# Nanobody designs against a bacterial addiction module antidote protein

The binder covers a surface of the addiction module antidote protein made of an N-terminal strand and neighbouring helices, where aromatic and small nonpolar side chains lie among acidic ones. All structures here are predicted, and every judgement of binding is computed from their interfaces rather than measured.

Target sequence: MKHMTDYESDLHEWLKSPKNAAAYLNAVLEEGDKSAMLLALREVAQANGGMAAIAERSHVKRESLYQMLSKRGNPELTSLFNVLHGMGLTITIQPMQKVEA

Starting nanobody: EVQLVESGGGVVQPGGSLRLSCAASGFTLRDHKMSWVRQAPGKGPEWVSSIFGRSGATLYADSVKGRFTISRDNSKNTLYLQMNSLRPEDTALYYCAKEIFPGRSFEYSSQGTLVTVSS

Modelled complex:
């Protein structure tokens, strides 16, 4: 019969590595779903000290961080950069991968 | 009705290889994030690998990275896990899983496929 399992603690430990957090966020970004990306950012924040700690490191108000990373959030570009920096991450731009056959 | 049927497990010596298969029915595999999860005797579930639905991006637990490869054949609606350089600690019951809630919960069958790596 069908089961549901929650591996949240394994994910949280894995996301504490900046390399792993970056790989996760990049994979979510490639899906092209803003809401999924905002949720993934919240997951990384929770794994890396929690939302309050990330807000402090990102120089944003705690309330603003919760709102911008909510399902319907729409962070300004500068805010996104500050949040990523607070997580120890940065953005690089690469050419789109070639079409697979 | 969603169904996931795993196969390809068995007994193998350390350093050996196995390929696990997961035949999916009741949904289109490519539309969903799919994962392999394993459970060793007496332990809780451990995430192994995931493949994202649209992009096909892949992620691996640190313990298997470089040794395991997740893949899929969308024409056969089948997920695979190629396991190389197997170690005794890879011994577990392996399940494929469909993501129901992003990053948190998966739906999978209760059966799984058993991999035993004997020293």
């Amino acid at each position: 019969m069908k089961h549901m399992t929650d591996y949240e603690s394994d994910l949280h430990e894995w996301l504490k590595s900046p390399k792993n957090a970056a790989a996760y966020l990049n994979a979510v970004l490639e899906e092209g779903d803003k809401s999924a990306m905002l949720l993934a950012l919240r997951e990384v924040a929770q794994a890396n000290g929690g939302m309050a700690a990330i807000a402090e490191r990102s120089h944003v108000k705690r309330e603003s961080l919760y709102q911008m990373l909510s399902k319907r959030g729409n962070p300004e570009l500068t805010s996104l950069f500050n949040v990523l920096h607070g997580m120890g991450l940065t953005i690089t731009i690469q050419p789109m991968q070639k079409v697979e056959a | 009705e969603v169904q996931l049927v795993e196969s390809g497990g068995g007994v193998v010596q350390p350093g050996g290889s196995l390929r696990l298969s997961c035949a999916a029915s009741g949904f289109t595999l490519r539309d969903h994030k799919m994962s392999w999860v394993r459970q060793a005797p007496g332990k809780g579930p451990e995430w192994v690998s995931s493949i994202f639905g649209r992009s096909g991006a892949t992620l691996y637990a640190d313990s298997v990275k470089g040794r395991f490869t997740i893949s899929r054949d969308n024409s056969k609606n089948t997920l695979y896990l190629q396991m190389n350089s197997l170690r005794p600690e890879d011994t577990a019951l392996y399940y494929c899983a469909k993501e129901i809630f992003p990053g948190r919960s998966f739906e999978y069958s209760s059966q799984g496929t058993l991999v035993t790596v004997s020293s």

Numbering is sequential along each chain and follows no antibody scheme. Each design modifies the incumbent, the best binder so far.

## 1. Glycine 53 to proline, phenylalanine 106 to leucine

Gly53, in the binder's CDR2 loop, grazes target Glu31, while Phe106, in CDR3, rests against target Thr5 and Tyr7. Grafting both changes onto the starting nanobody greatly improves its predicted grip.

Pro53 now packs against Glu31, and Leu106 keeps both neighbours while adding a backbone hydrogen bond with Thr5. Proline may stiffen CDR2, and leucine may let the backbones approach. Both carry forward.

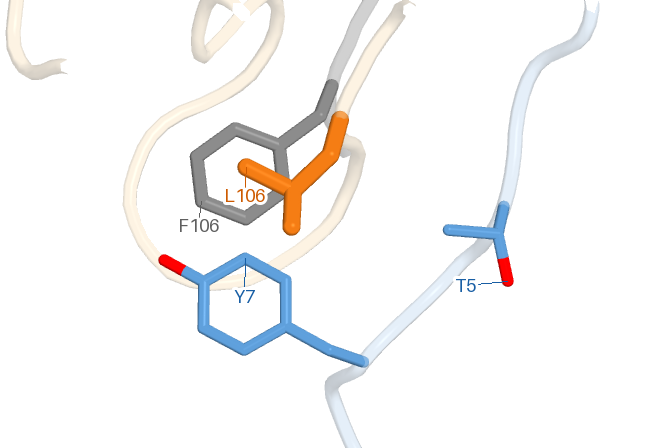
Phenylalanine 106 to leucine beside target Thr5 and Tyr7, with the old side chain gray, the new orange and the target blue. Only one of the repeated predictions is pictured each time, with dashes for its possible hydrogen bonds; the text counts only contacts that most of the models share.

## 2. Arginine 104 to lysine, serine 105 to threonine

In CDR3, Arg104 pairs its backbone with target Tyr7, and Ser105 hydrogen-bonds to target Asp6. With these two changes, predicted affinity rises.

Lys104 lies against target Glu8 and bonds with its backbone, Thr105 meets target His3, and binder Val37 and Pro45 reach target Met4. The strand seems to settle differently against the binder, though neither change alone can be credited. This becomes the incumbent.

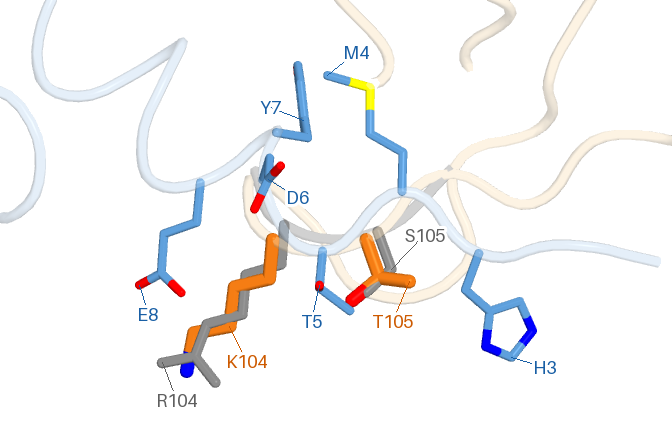
Arginine 104 to lysine and serine 105 to threonine, along target His3 through Glu8.

## 3. Proline 53 to glycine

Binder Pro53 sits against target Glu31. In the model, restoring glycine appears to compromise binding severely.

Gly53 hardly reaches Glu31, and binder Lys104 loses its backbone bond to target Glu8. This isolates the value of proline, probably a mixture of direct packing and loop rigidity.

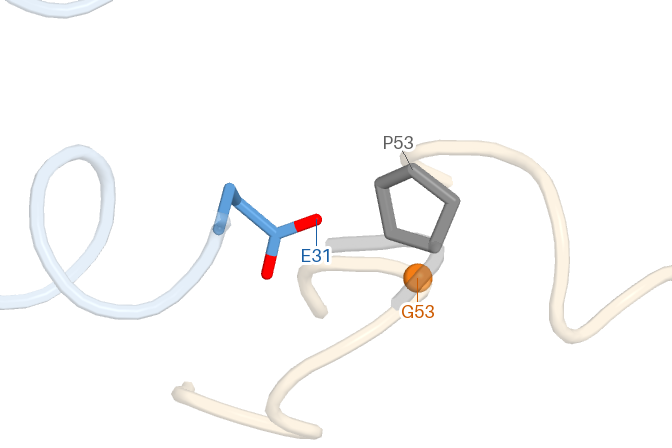
Proline 53 to glycine beside target Glu31.

## 4. Serine 55 to threonine, alanine 57 to lysine

In CDR2, Ser55 touches target Glu30 and hydrogen-bonds to Glu31, while Ala57 touches target Ala27. Adding this pair to the incumbent loosens its predicted grip.

Thr55 keeps serine's contacts and Lys57 gains a salt bridge to Glu30, but hydrogen bonds to target Tyr7, Asp10 and Asn20 disappear. The new charge pair apparently cannot repay those losses.

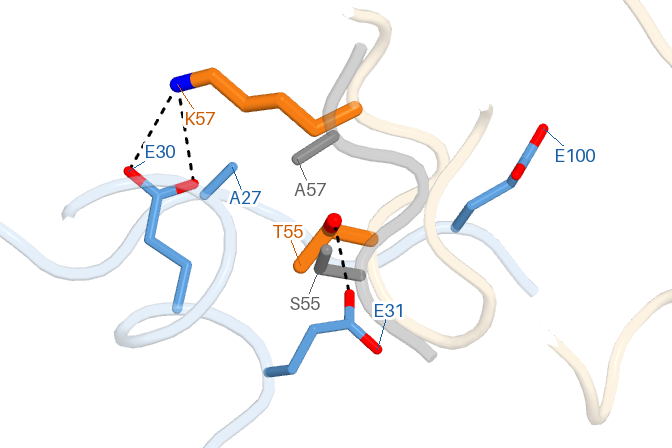
Serine 55 to threonine and alanine 57 to lysine, near target Ala27, Glu30 and Glu31.

## 5. Isoleucine 51 to tryptophan, proline 102 to methionine

Binder Ile51 has no lasting target contact, and Pro102 in CDR3 only brushes target Leu39 and Glu43. With both replaced, computed affinity falls.

Met102 reaches target Ala36 and Leu39, while Trp51 finds no partner. Hydrogen bonds to target Tyr7, Glu8 and Asp10 are lost, perhaps because tryptophan's bulk or the missing proline reshapes the loops.

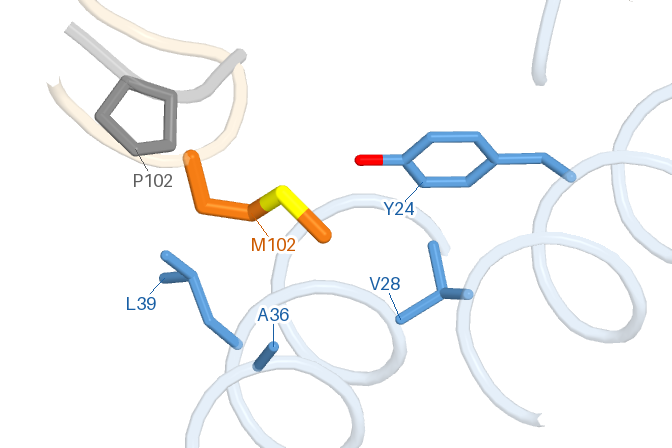
Proline 102 to methionine near target Ala36 and Leu39.

## 6. Proline 102 to tryptophan, leucine 106 to tryptophan

Binder Pro102 skims target Leu39 and Glu43; Leu106 contacts target Met4 and Tyr7 and pairs with the Met4 backbone. The two tryptophans appear to compromise modelled binding badly.

Trp102 leans on Leu39, but Trp106 retains only Tyr7, and the binder's framework also releases Met4. Large rings may crowd the strand away.

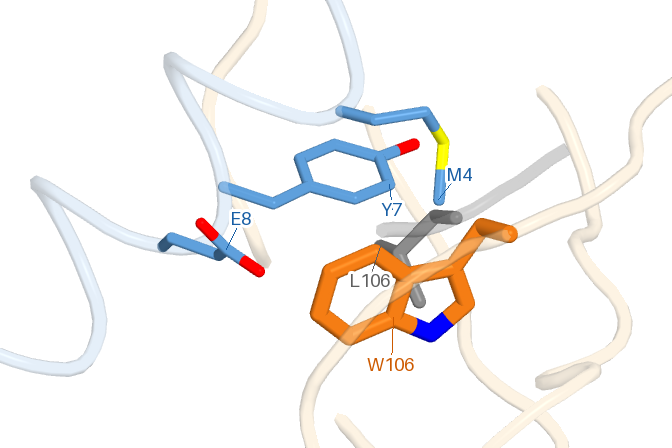
Leucine 106 to tryptophan near target Met4, Tyr7 and Glu8.

## 7. Tyrosine 108 to histidine

Tyr108, at the end of CDR3, lies along target Lys2, His3 and Met4, with a backbone bond to Lys2. Grafting histidine here improves the predicted grip.

His108 pairs its backbone with His3 and hydrogen-bonds to target Thr5. Elsewhere, binder Glu99 gains a hydrogen bond to target Tyr7 and binder Trp47 packs against target Asp10, although some Met4 contacts go. The smaller polar ring plausibly favors a better alignment of the strand. His108 joins the incumbent.

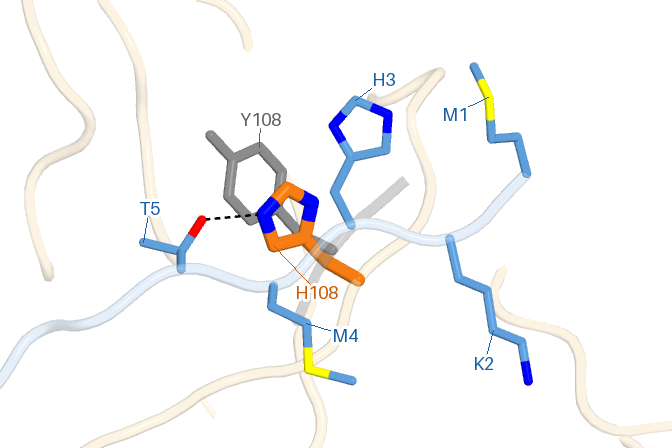
Tyrosine 108 to histidine along target Met1 through Thr5.

## 8. Arginine 30 to glutamate, arginine 54 to tyrosine

Arg30 in CDR1 just reaches target Glu100, and Arg54 in CDR2 holds target Glu31 through packing and a backbone hydrogen bond. After these changes, predicted affinity falls sharply.

The binder can no longer be placed reliably, so its contacts cannot be read. Removing two positive charges and adding a negative one may be a poor match for this acidic surface.

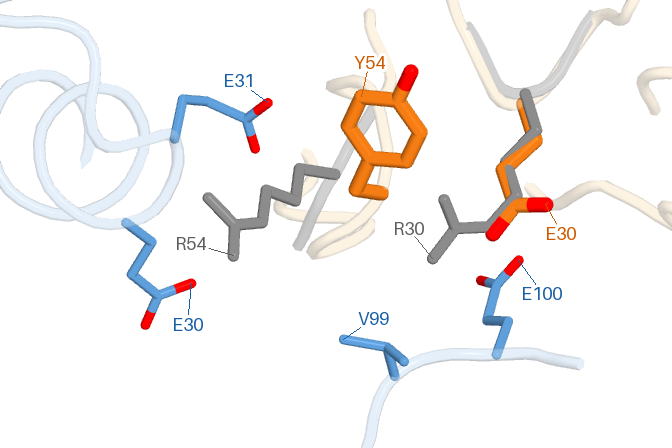
Arginine 30 to glutamate and arginine 54 to tyrosine, overlaid on the incumbent's pose near target Glu30, Glu31 and Glu100.

## 9. Arginine 54 to asparagine, lysine 104 to isoleucine

Binder Arg54 contacts target Glu31, while Lys104 now pairs with the target Tyr7 backbone and rests on Glu8. In the prediction, this pair appears to weaken binding greatly.

Asn54 adds a hydrogen bond to Glu31; Ile104 keeps the backbone bond but loses Glu8. Each change removes a positive charge beside a glutamate, a likely cost.

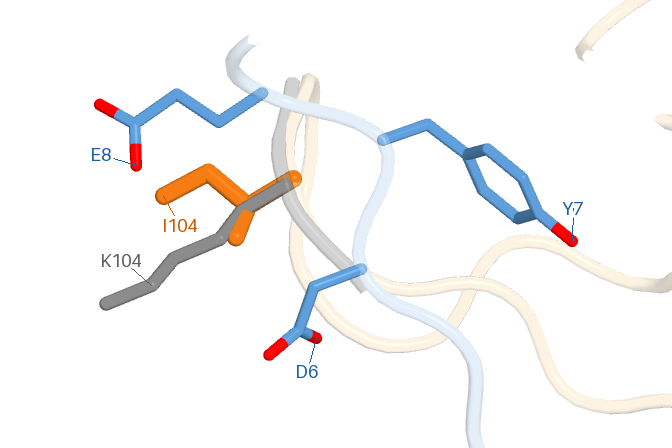
Lysine 104 to isoleucine beside target Asp6, Tyr7 and Glu8.

## 10. Threonine 105 to asparagine

In the incumbent, Thr105 touches target Met4 and hydrogen-bonds to Asp6. Introducing asparagine loosens the modelled grip considerably.

Asn105 loses both partners and only grazes target Tyr7, which binder Glu99 also releases. Threonine's methyl and hydroxyl groups seem suited to serving a nonpolar and a polar neighbour together.

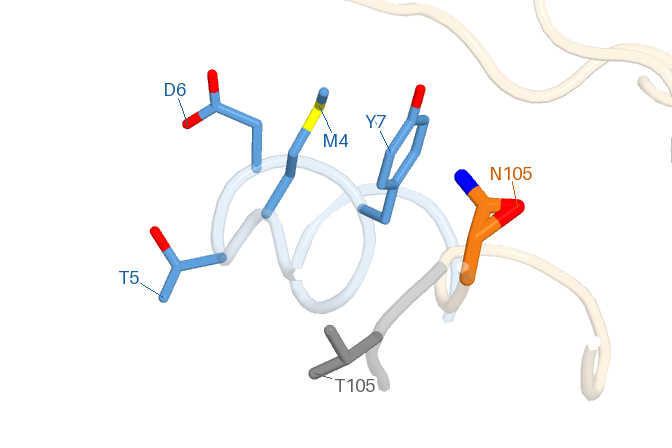
Threonine 105 to asparagine along target Met4 through Tyr7.

## 11. Proline 53 to glycine, lysine 104 to arginine

Binder Pro53 contacts target Glu31, and Lys104 contacts target Tyr7 and Glu8. When both revert to the starting residues, expected affinity falls steeply.

Arg104 forms a salt bridge with Glu8 but loses the Tyr7 backbone bond, and Gly53 scarcely meets Glu31. Glycine alone is very costly in design 3, so arginine's share is unclear.

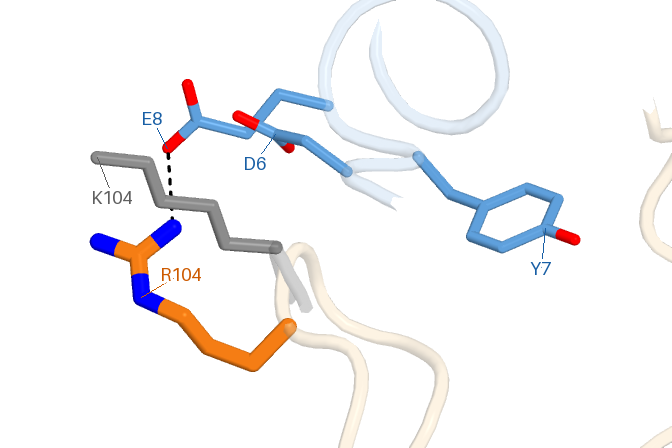
Lysine 104 to arginine beside target Asp6, Tyr7 and Glu8.

## 12. Leucine 106 to isoleucine

Binder Leu106 pairs with the target Thr5 backbone and lies against Tyr7. Its isomer appears to compromise computed binding.

Ile106 touches target Met4 and Tyr7 but lacks the backbone bond, and binder Pro45 leaves Thr5. Branching closer to the main chain may disturb the local fit between strands.

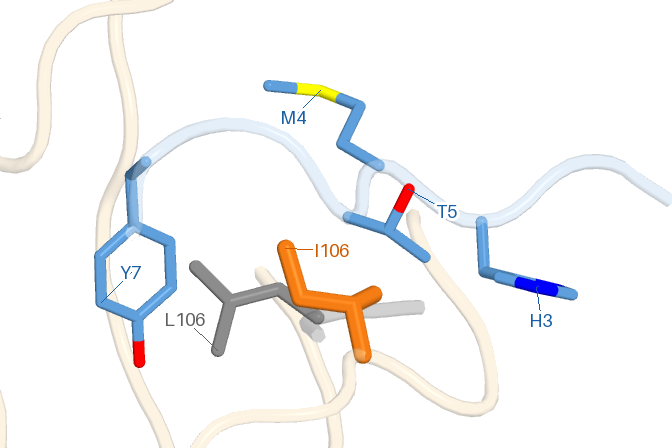
Leucine 106 to isoleucine near target Met4, Thr5 and Tyr7.

## 13. Proline 53 to asparagine, arginine 54 to lysine

Both binder residues press against target Glu31, and Arg54 adds a backbone hydrogen bond. Grafting in the replacements greatly loosens the predicted grip.

Lys54 preserves arginine's charge and contacts, but Asn53 makes only marginal contact and the binder shifts position. Losing proline is the likelier cause, though it is not isolated here.

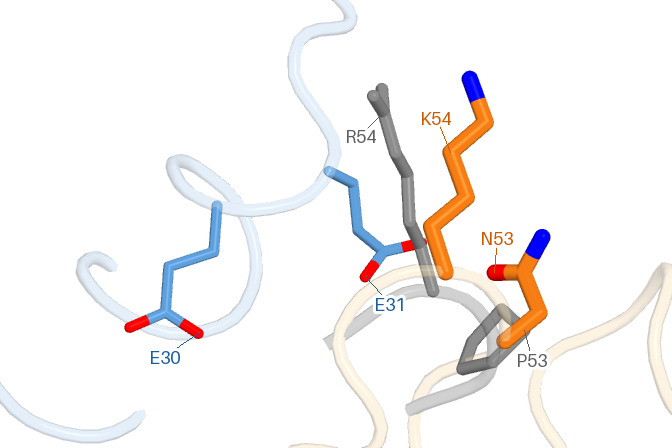
Proline 53 to asparagine and arginine 54 to lysine, beside target Glu30 and Glu31.

## 14. Glycine 103 to valine

Gly103 in CDR3 lies just within reach of target Tyr7, Glu8, Leu11, Tyr24 and Glu43. With valine in its place, modelled affinity falls.

Val103 finds no consistent partner. Binder Lys104 gains a salt bridge to target Glu43, but hydrogen bonds to target Asp6 and Met1 vanish. The loop may need a turn that glycine makes more easily.

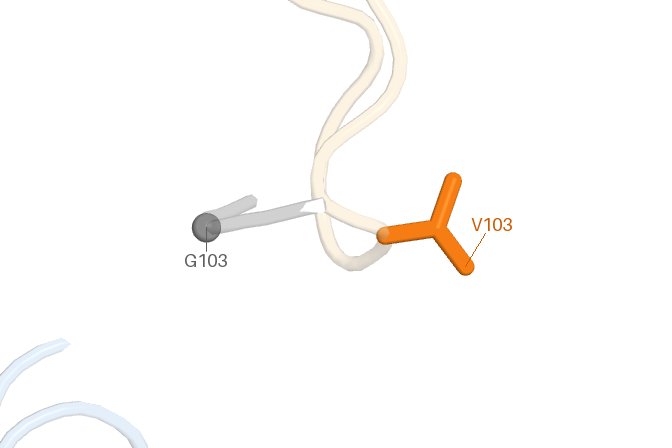
Glycine 103 to valine, with the incumbent overlaid on the new pose and no target residue near enough to draw.

## 15. Phenylalanine 52 to tyrosine

Phe52 in CDR2 nestles among target Tyr24, Ala27, Val28 and Glu31. Adding a hydroxyl appears to damage predicted binding severely.

Tyr52 keeps all but Tyr24, and binder Glu99 stops packing against target Tyr7. These modest differences hardly explain so large an effect; burying a polar group in a mostly nonpolar patch may be responsible.

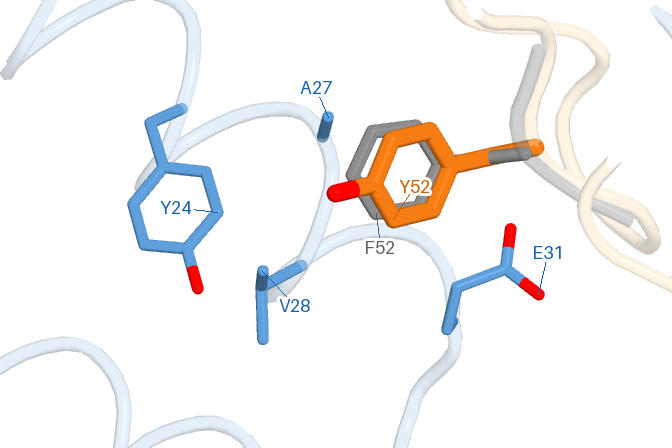
Phenylalanine 52 to tyrosine among target Tyr24, Ala27, Val28 and Glu31.

## 16. Arginine 30 to tyrosine, lysine 104 to histidine

Binder Arg30 brushes target Glu100, and Lys104 holds target Tyr7 and Glu8. Placing both changes on the incumbent loosens its computed grip.

Tyr30 makes no stable contact. His104 packs among target Tyr7, Leu11 and Tyr24 and hydrogen-bonds to Tyr24 and Glu43, but its backbone pairing is gone and the pose moves. The binder seems to gain helix contacts at the strand's expense.

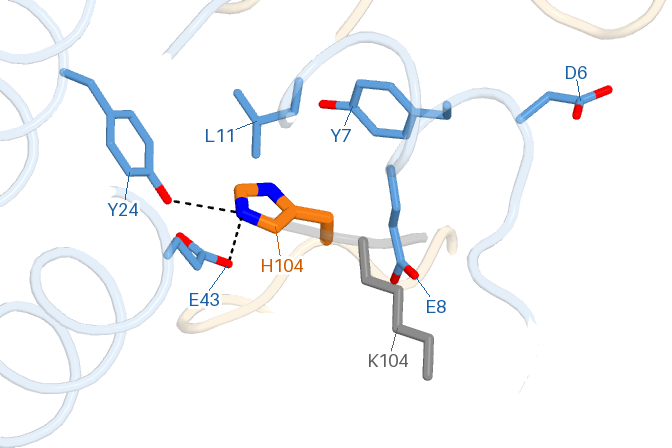
Lysine 104 to histidine near target Tyr7, Leu11, Tyr24 and Glu43.

## 17. Lysine 104 to arginine, histidine 108 to tyrosine

Binder Lys104 and His108 pair with the backbones of target Tyr7 and His3, respectively. With both starting residues restored, predicted affinity falls a long way.

Arg104 forms a salt bridge with target Glu8 and Tyr108 rests on target Met4, but neither backbone bond survives. This suggests that strand pairing outweighs the added charge pair.

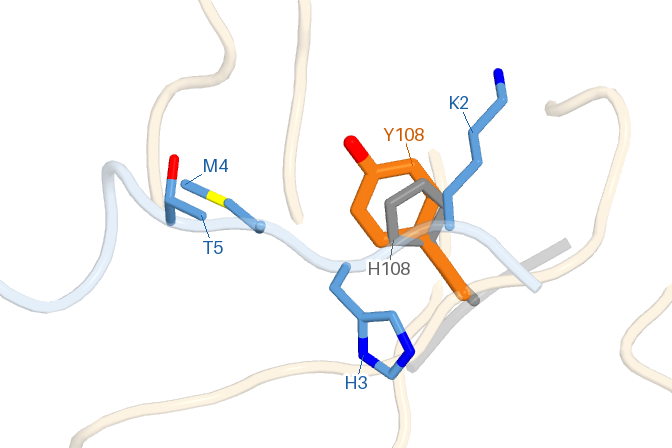
Histidine 108 to tyrosine along target Lys2 through Thr5.

## 18. Phenylalanine 52 to valine

Binder Phe52 spans target Tyr24, Ala27, Val28 and Glu31. In the model, shrinking it to valine appears to compromise binding heavily.

No dependable arrangement of the complex emerges. Valine is nonpolar but probably too short to fill the patch.

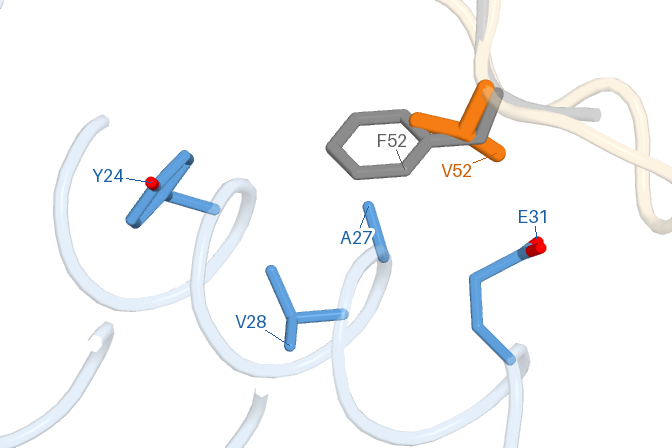
Phenylalanine 52 to valine, overlaid on the incumbent's pose among target Tyr24, Ala27, Val28 and Glu31.

## What the predictions favor

Design 7 is the best overall, with predicted binding far above the starting nanobody's. It carries Pro53, Lys104, Thr105, Leu106 and His108.

Final sequence: EVQLVESGGGVVQPGGSLRLSCAASGFTLRDHKMSWVRQAPGKGPEWVSSIFPRSGATLYADSVKGRFTISRDNSKNTLYLQMNSLRPEDTALYYCAKEIFPGKTLEHSSQGTLVTVSS

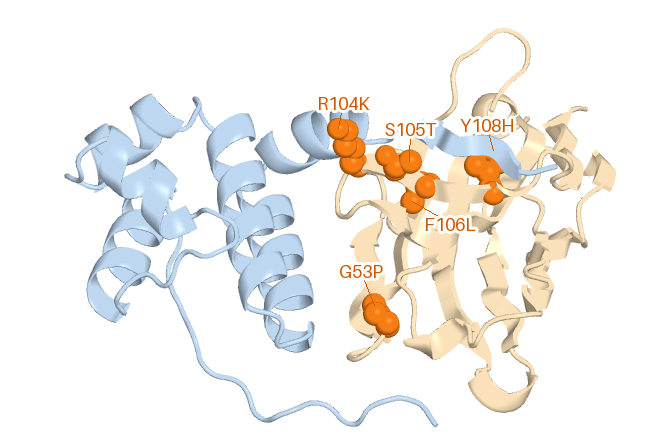
The final complex, with the target pale blue, the binder pale orange and the changed side chains as orange spheres.

Against the target's helices, the predictions favor binder Phe52 as a nonpolar aromatic anchor and a rigid Pro53 beside target Glu31. Binder Arg54 and Ser55 also hold that glutamate, while Trp47 and Leu59, never varied, cover target Trp14.

Along the target's N-terminal strand, they favor a CDR3 that pairs backbone to backbone, with a flexible Gly103, a small hydroxyl-bearing Thr105, an aliphatic Leu106 and a compact polar His108. Binder Lys104 suits its acidic neighbour, though it is never changed alone.

They disfavor a hydroxyl or a short side chain at binder position 52, losing proline at 53, and branching next to the backbone at 103 or 106. Paired changes also caution against large rings at 102 and 106 and against removing positive charge near target glutamates. New salt bridges or packing are not expected to help when they cost the hydrogen bonds along the target's N-terminal stretch.